The target was an NlpC/P60 domain-containing protein from Bacteroidota.

Target sequence: MEQVTVSARNSKADTRWQKIERLLSNNPEIGNVTVDAISYPATSNGSFDASEVKMQSKYASMLEVIPSALSNLILIESIDEWFGTRYRYGGTTKSGIDCSAFVRAALKSAFGYELPRTAREQYNASRRISATELKEGDLVFFNTTGGVSHVGIYLRNNKFAHSSSSKGVTISDLYESYYMARFIGGGRIAQPHPMAKN

Starting binder sequence: MSVKEEVRQQKLRLFRKVRSVAERGVPIGLKVTVLQTPEGGATFMTVLNRNYRVVLHAVFHDDGRTVIRYNGREVSLDEAIRRLEELVRQ

The predicted pose of the binder on its target:
Amino acid sequence: MEQVTVSARNSKADTRWQKIERLLSNNPEIGNVTVDAISYPATSNGSFDASEVKMQSKYASMLEVIPSALSNLILIESIDEWFGTRYRYGGTTKSGIDCSAFVRAALKSAFGYELPRTAREQYNASRRISATELKEGDLVFFNTTGGVSHVGIYLRNNKFAHSSSSKGVTISDLYESYYMARFIGGGRIAQPHPMAKN
Amino acid sequence: MSVKEEVRQQKLRLFRKVRSVAERGVPIGLKVTVLQTPEGGATFMTVLNRNYRVVLHAVFHDDGRTVIRYNGREVSLDEAIRRLEELVRQ
């Protein structure tokens, strides 16, 4: 006689697996729904305007994270202000912006940082950080045309924002062979929360 | 089969593998977020280990664009399923 004893399972975990299956099987309703099947907390914030949802969906997709993991919305908004702006050597405006000008503008908007103008100066003004130590808001530096010649803002999942000479302001992957081959190192800004200092 | 139905089947295929692996004792969990706007939607599926580190992250757009990463490396759905099954033997 075989008797299969149903092992004691977390009844919440069973319900969550079933809830996910229903969610994936059915047509979704307008809105933002998060469900998990583990003791990982779900985001309970459901109220949201359409423009914020659109921006969060865009960046969550590009960063390959769930929308609730977008914890630095101020930084994301500051990057989004420039997204798609074409590259221009020496540029500082919406008609064209170079790599270090973009970093300078976005981090000033997001955190009030006072960064110098060029990628080399930004490198010299930051603390060296290895690729494995990078955190959101750190700088990433590259040798594209000689020396410290390109810079971006690290976000998450090896993604960084930068003004690319070929694509303008965009999100790229640090671990693509092109960027990995040219990666010099990271930099951490030692400015605490915005210092109102002239 | 429509693009939307094909995407639905891909999501369910990944979901069923993750559930199967978890039910066979591998300490992983699944977090799913569905974002739907009038302009379109996307589904995010993230597999986490017991240390809350991302093992797999998948984005399924309603229009058929799909990106799946396993331990940070882009993979096909078939490869993702094979990698998840390999966890059972670890």

Every structure and outcome here came from prediction, and none was measured.

The first step changed the binder's threonine 37 to leucine and tyrosine 52 to threonine. Thr37, on the first strand, had grazed target Ile30, and Tyr52, in a loop, had grazed target Tyr40. According to the prediction, the pair made the binder far worse at holding the target. No reliable pose emerged, and such light contacts did not explain the loss. The starting design remained the running best.

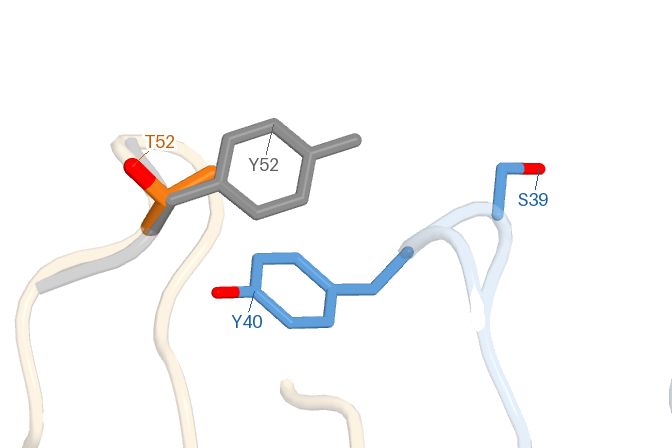
Tyrosine 52 to threonine, overlaid on the earlier pose, with the old side chain in gray, the new one in orange and target Ser39 and Tyr40 in blue. Only one of the repeated predictions is pictured each time, with dashes for its possible hydrogen bonds; the discussion ignores those that don't recur across predictions.

Next, binder leucine 48 went to alanine and valine 67 to threonine. Leu48, on the second strand, had brushed target Tyr40, while Val67, on the fourth, had no lasting target contact. Under these edits, the modelled interface became weaker, and the binder could not be placed with confidence. Both edits reduced hydrophobic surface and may have loosened the binder's own sheet. They were dropped.

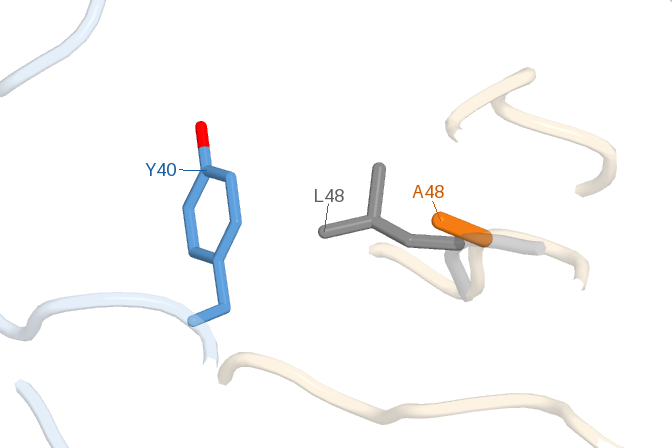
Leucine 48 to alanine, overlaid on the earlier pose, with target Tyr40.

The third step took binder arginine 19 to methionine and glutamine 36 to histidine. Arg19, in the first helix, had lain against target Trp17 and formed a salt bridge with Glu21. Gln36, on the first strand, had rested on target Pro28, Glu29 and Ile30, pairing its backbone with Gly31. Predicted affinity for this variant went down, and it was set aside with its pose uncertain. Methionine cannot make a salt bridge, and histidine is stiffer than glutamine, so either could have contributed.

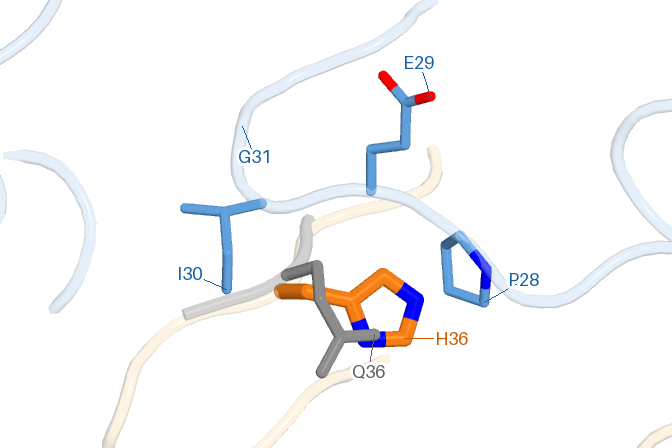
Glutamine 36 to histidine, overlaid on the earlier pose, with target Pro28, Glu29, Ile30 and Gly31.

Binder lysine 31 to asparagine was tried alone. This first-strand lysine had packed against target Thr34 and Asp36. The modelled complex stayed about as strong as before. The pose shifted, and the shorter Asn31 reached only Asp36, suggesting that the Thr34 contact added little at this stage. Lysine was retained.

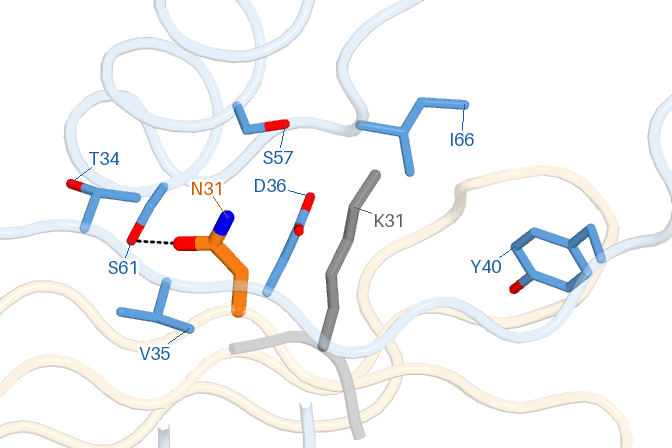
Lysine 31 to asparagine, with target residues including Thr34, Val35 and Asp36.

The fifth step changed leucine 12 to isoleucine and glutamate 23 to proline, both in the binder's first helix. Leu12 had leaned on target Leu24, and Glu23 had no persistent partner on the target. With these edits, the predicted affinity fell, and no dependable pose was found. Proline lacks the backbone NH used in helical hydrogen bonds, and isoleucine branches close to the backbone, so either might have disturbed the helix. Neither was kept.

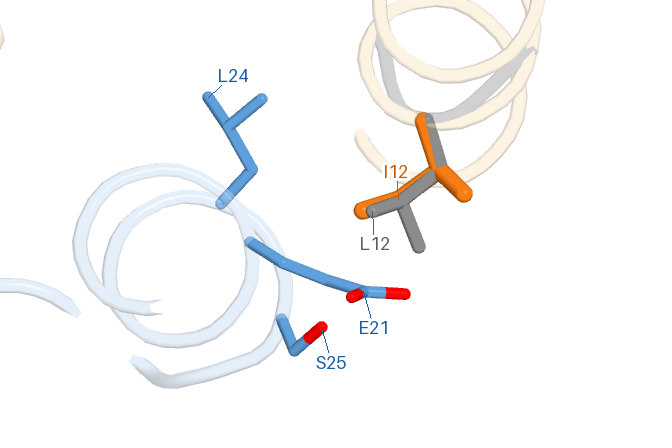
Leucine 12 to isoleucine, overlaid on the earlier pose, with target Glu21, Leu24 and Ser25.

Binder leucine 12 to isoleucine was then paired with leucine 30 to methionine. Leu30, on the first strand, had packed against target Trp17 and Ile20 and hydrogen-bonded backbone to backbone with Ala37. For predicted binding, the pair was detrimental, and it was discarded. The binder's placement was again unresolved. This hydrophobic patch may be sensitive to side-chain shape, but isoleucine 12 was never tried alone and could not be singled out.

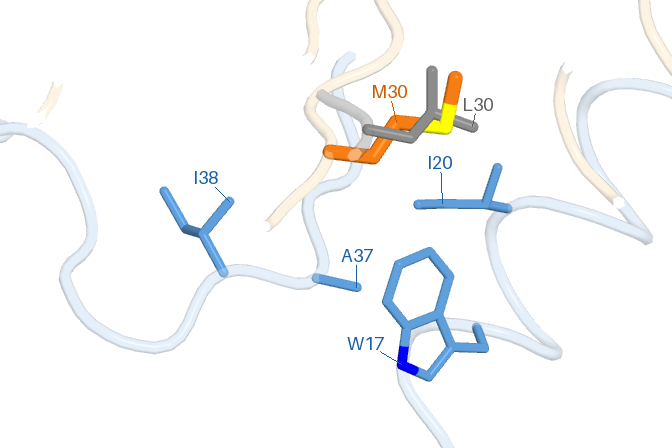
Leucine 30 to methionine, with target Trp17, Ile20, Ala37 and Ile38.

The seventh step took binder glutamate 39 to leucine, in a loop, and arginine 69 to leucine, on the fourth strand. Neither residue had touched the target consistently. According to the prediction, the binder became no better or worse at holding the target. The leucines found no steady partners either, which probably explained the indifference, although the pose moved and binder Leu35 left target Asn32. The running best was unchanged.

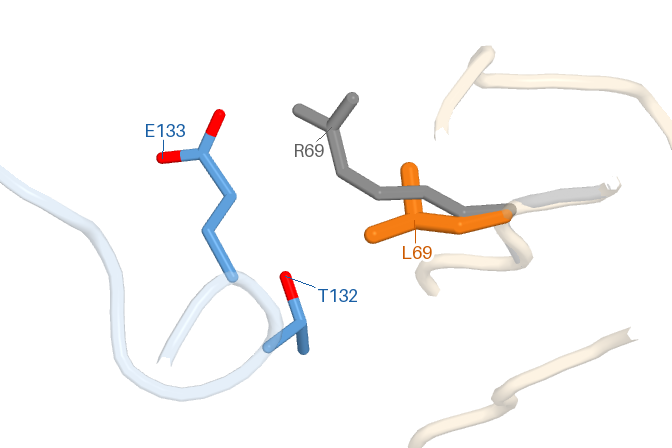
Arginine 69 to leucine, with the old binder overlaid on the new pose and target Thr132 and Glu133 drawn.

The eighth step changed binder leucine 35 to histidine and arginine 69 to lysine. Leu35, on the first strand, had sat against target Asn32 and Pro67, while Arg69 had no regular contact. Under these edits, the modelled interface became stronger, and the variant became the running best. In a shifted pose, His35 only brushed target Gly31 and Asn32, Lys69 remained unengaged, and binder Glu23 came near the like-charged target Asp14. These contacts did not explain the gain, and neither edit could be credited alone.

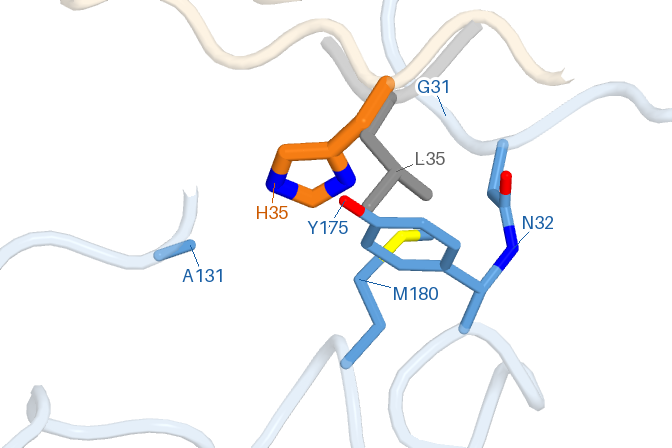
Leucine 35 to histidine, with the old binder overlaid on the new pose and target residues including Gly31 and Asn32.

Binder tyrosine 52 to leucine followed. In the running best, this loop tyrosine had packed against target Tyr40. Predicted affinity stayed about the same. Leu52 settled on target Ala42 instead, and binder Arg8 lost its hydrogen bonds to target Ser25 and Asn27. One hydrophobic contact seemed to substitute for another, and the edit was not carried forward.

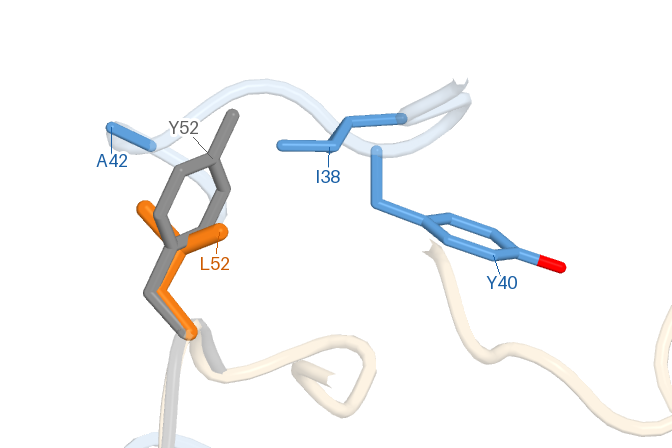
Tyrosine 52 to leucine, with the old binder overlaid on the new pose and target Ile38, Tyr40 and Ala42 drawn.

The tenth step returned binder histidine 35 to leucine and changed phenylalanine 44 to serine. His35 had lightly touched target Gly31 and Asn32, and Phe44, on the second strand, had no stable target contact in the running best. Owing to these edits, the modelled complex weakened greatly, and they were rejected. With no trustworthy pose, this step alone could not distinguish losing the polar histidine from losing the bulky phenylalanine.

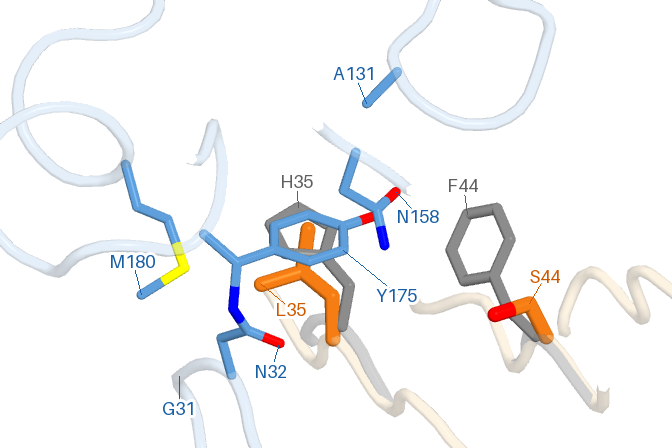
Histidine 35 to leucine and phenylalanine 44 to serine, overlaid on the earlier pose, with target residues including Gly31 and Asn32.

Binder glutamine 36 then went to tyrosine and leucine 48 to isoleucine. Gln36 had still lain along target Pro28 to Gly31, and Leu48 had made a backbone hydrogen bond with target Tyr40. With these edits, the predicted affinity fell sharply, and the running best stood. Tyr36 kept the glutamine's contacts, but the pose moved and Ile48 merely skimmed target Tyr40 and Ile66. Hydrogen bonds from binder residues 48 and 49 to target Tyr40 disappeared, as did that from binder Arg8 to target Asn27. Those losses may have mattered, though either edit could have caused them.

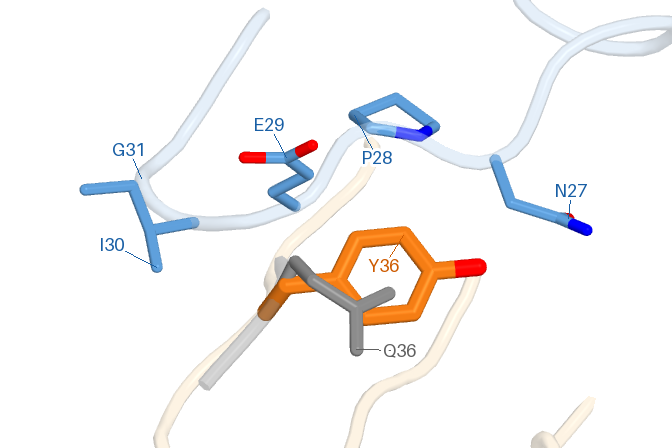
Glutamine 36 to tyrosine, with the old binder overlaid on the new pose and target Asn27 through Gly31 drawn.

The twelfth step made the edit of binder phenylalanine 44 to serine by itself, at a position still without a steady target contact. For predicted binding, it was highly beneficial, giving a new running best. The pose shifted, and Ser44 packed against target Ile74 and hydrogen-bonded to Glu77. The backbones of binder Val26 and Ile28 gained hydrogen bonds to target Ser39, while binder Glu23 left target Asp14 and binder Leu48 and Asn49 gave up their bonds to target Tyr40. Removing the large ring probably let the sheet settle against the target helix, where a hydroxyl suited the carboxylate. The tenth step's variant differed only in having leucine at 35, so the predicted benefit of serine depended on its histidine neighbor.

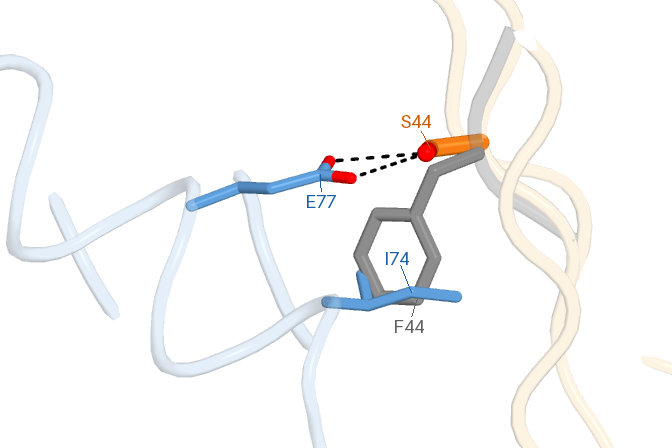
Phenylalanine 44 to serine, with the old binder overlaid on the new pose and target Ile74 and Glu77 drawn.

Next came binder leucine 48 to aspartate. In the new pose, the leucine had packed against target Phe48. According to the prediction, the edit made the binder far worse at holding the target, and it was dropped. Asp48 only grazed target Tyr40. Binder Arg16 gained a salt bridge with target Glu21, but binder Lys31, Thr33 and His35 lost contacts with target Glu52, Leu73 and Ser71, respectively. A carboxylate was probably a poor replacement for leucine's hydrophobic bulk beside an aromatic ring.

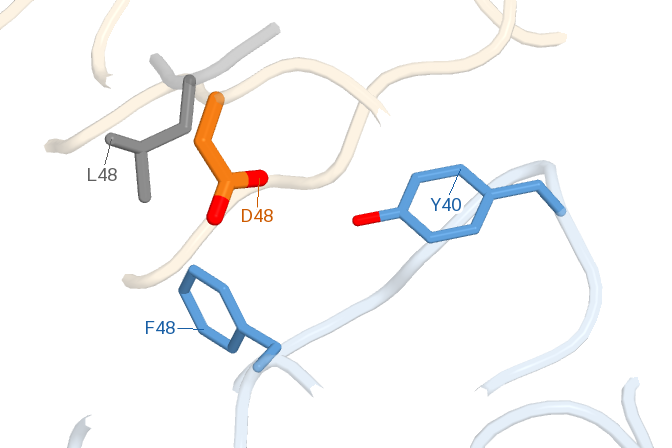
Leucine 48 to aspartate, with target Tyr40 and Phe48.

The fourteenth step changed binder glutamine 36 to glutamate. The glutamine had kept its place on target Pro28, Glu29 and Ile30 and its backbone pairing with Gly31. Under this edit, the modelled interface became much weaker, with no credible pose, and glutamine stayed. The two side chains are nearly the same shape, so repulsion from target Glu29 was a plausible cause. Together with the histidine and tyrosine variants, which each carried a second edit, this suggested a preference for a neutral, flexible side chain.

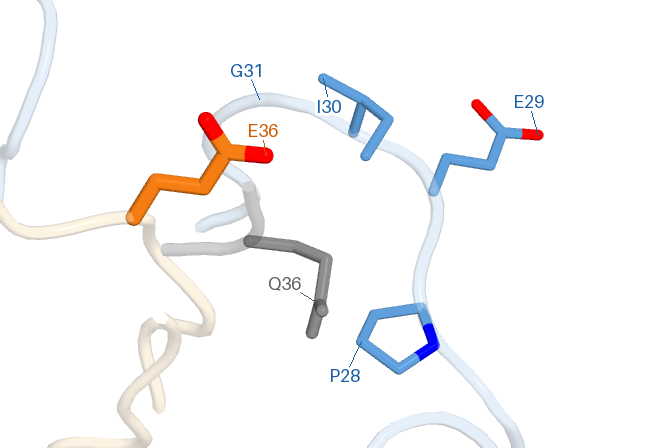
Glutamine 36 to glutamate, overlaid on the earlier pose, with target Pro28, Glu29, Ile30 and Gly31.

The fifteenth step took binder arginine 50 to tryptophan and valine 75 to glutamine, both in loops. Arg50 had rested against target Tyr40, and Val75 had no sustained target contact. Predicted affinity for this variant went down, and it was not kept. Trp50 hardly reached target Tyr40, Gln75 stayed off the target, and binder Tyr52 lost its packing on target Gly46. The rigid indole may have fitted less well than arginine, although the edits were not separated.

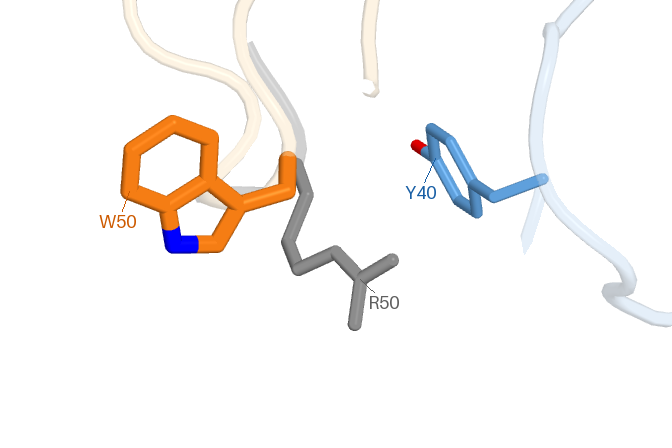
Arginine 50 to tryptophan, with target Tyr40.

The best design overall was that of the twelfth step, carrying leucine 35 to histidine, phenylalanine 44 to serine and arginine 69 to lysine. It was predicted to bind far better than the start, through a confidently modelled interface.

Final binder sequence: MSVKEEVRQQKLRLFRKVRSVAERGVPIGLKVTVHQTPEGGATSMTVLNRNYRVVLHAVFHDDGRTVIKYNGREVSLDEAIRRLEELVRQ

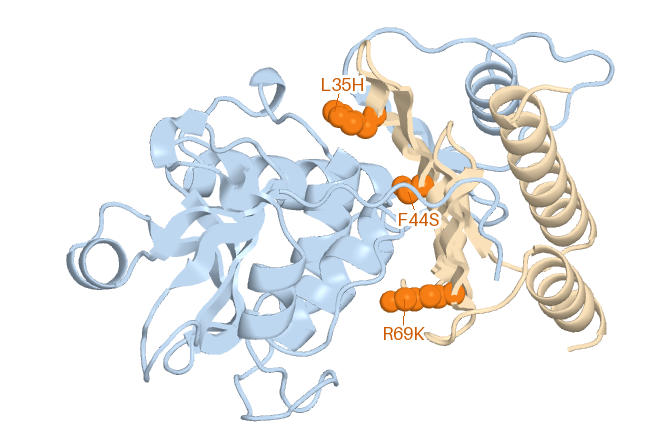
The final complex, with the target in pale blue, the binder in pale orange and the side chains that differ from the start as orange spheres.

The predictions favored a binder whose first strand, from Ile28 to Gln36, paired its backbone with the target's stretch from Gly31 to Ser39. Beside it, hydrophobic binder residues Leu12, Phe15, Val18, Ala22, Leu30, Val32 and Val34 covered target Trp17, Ile20, Leu23 and Leu24. Positive side chains met the acidic spots: binder Arg19 at target Glu21, Lys31 at Glu52 and Glu77, and Lys69 at Glu81. Most of these contacts were seen in the model without being tested singly.

The clearest preferences were at binder positions 35, 36, 44 and 48. The predictions favored a small polar serine at 44, facing target Ile74 and Glu77, together with histidine at 35, which hydrogen-bonded to target Asn32 and the Ser71 backbone. They also favored neutral glutamine at 36 and hydrophobic leucine at 48, against target Phe48. They disfavored negative charge at 36 or 48, a bulky ring at 44, and leucine at 35 once serine occupied 44.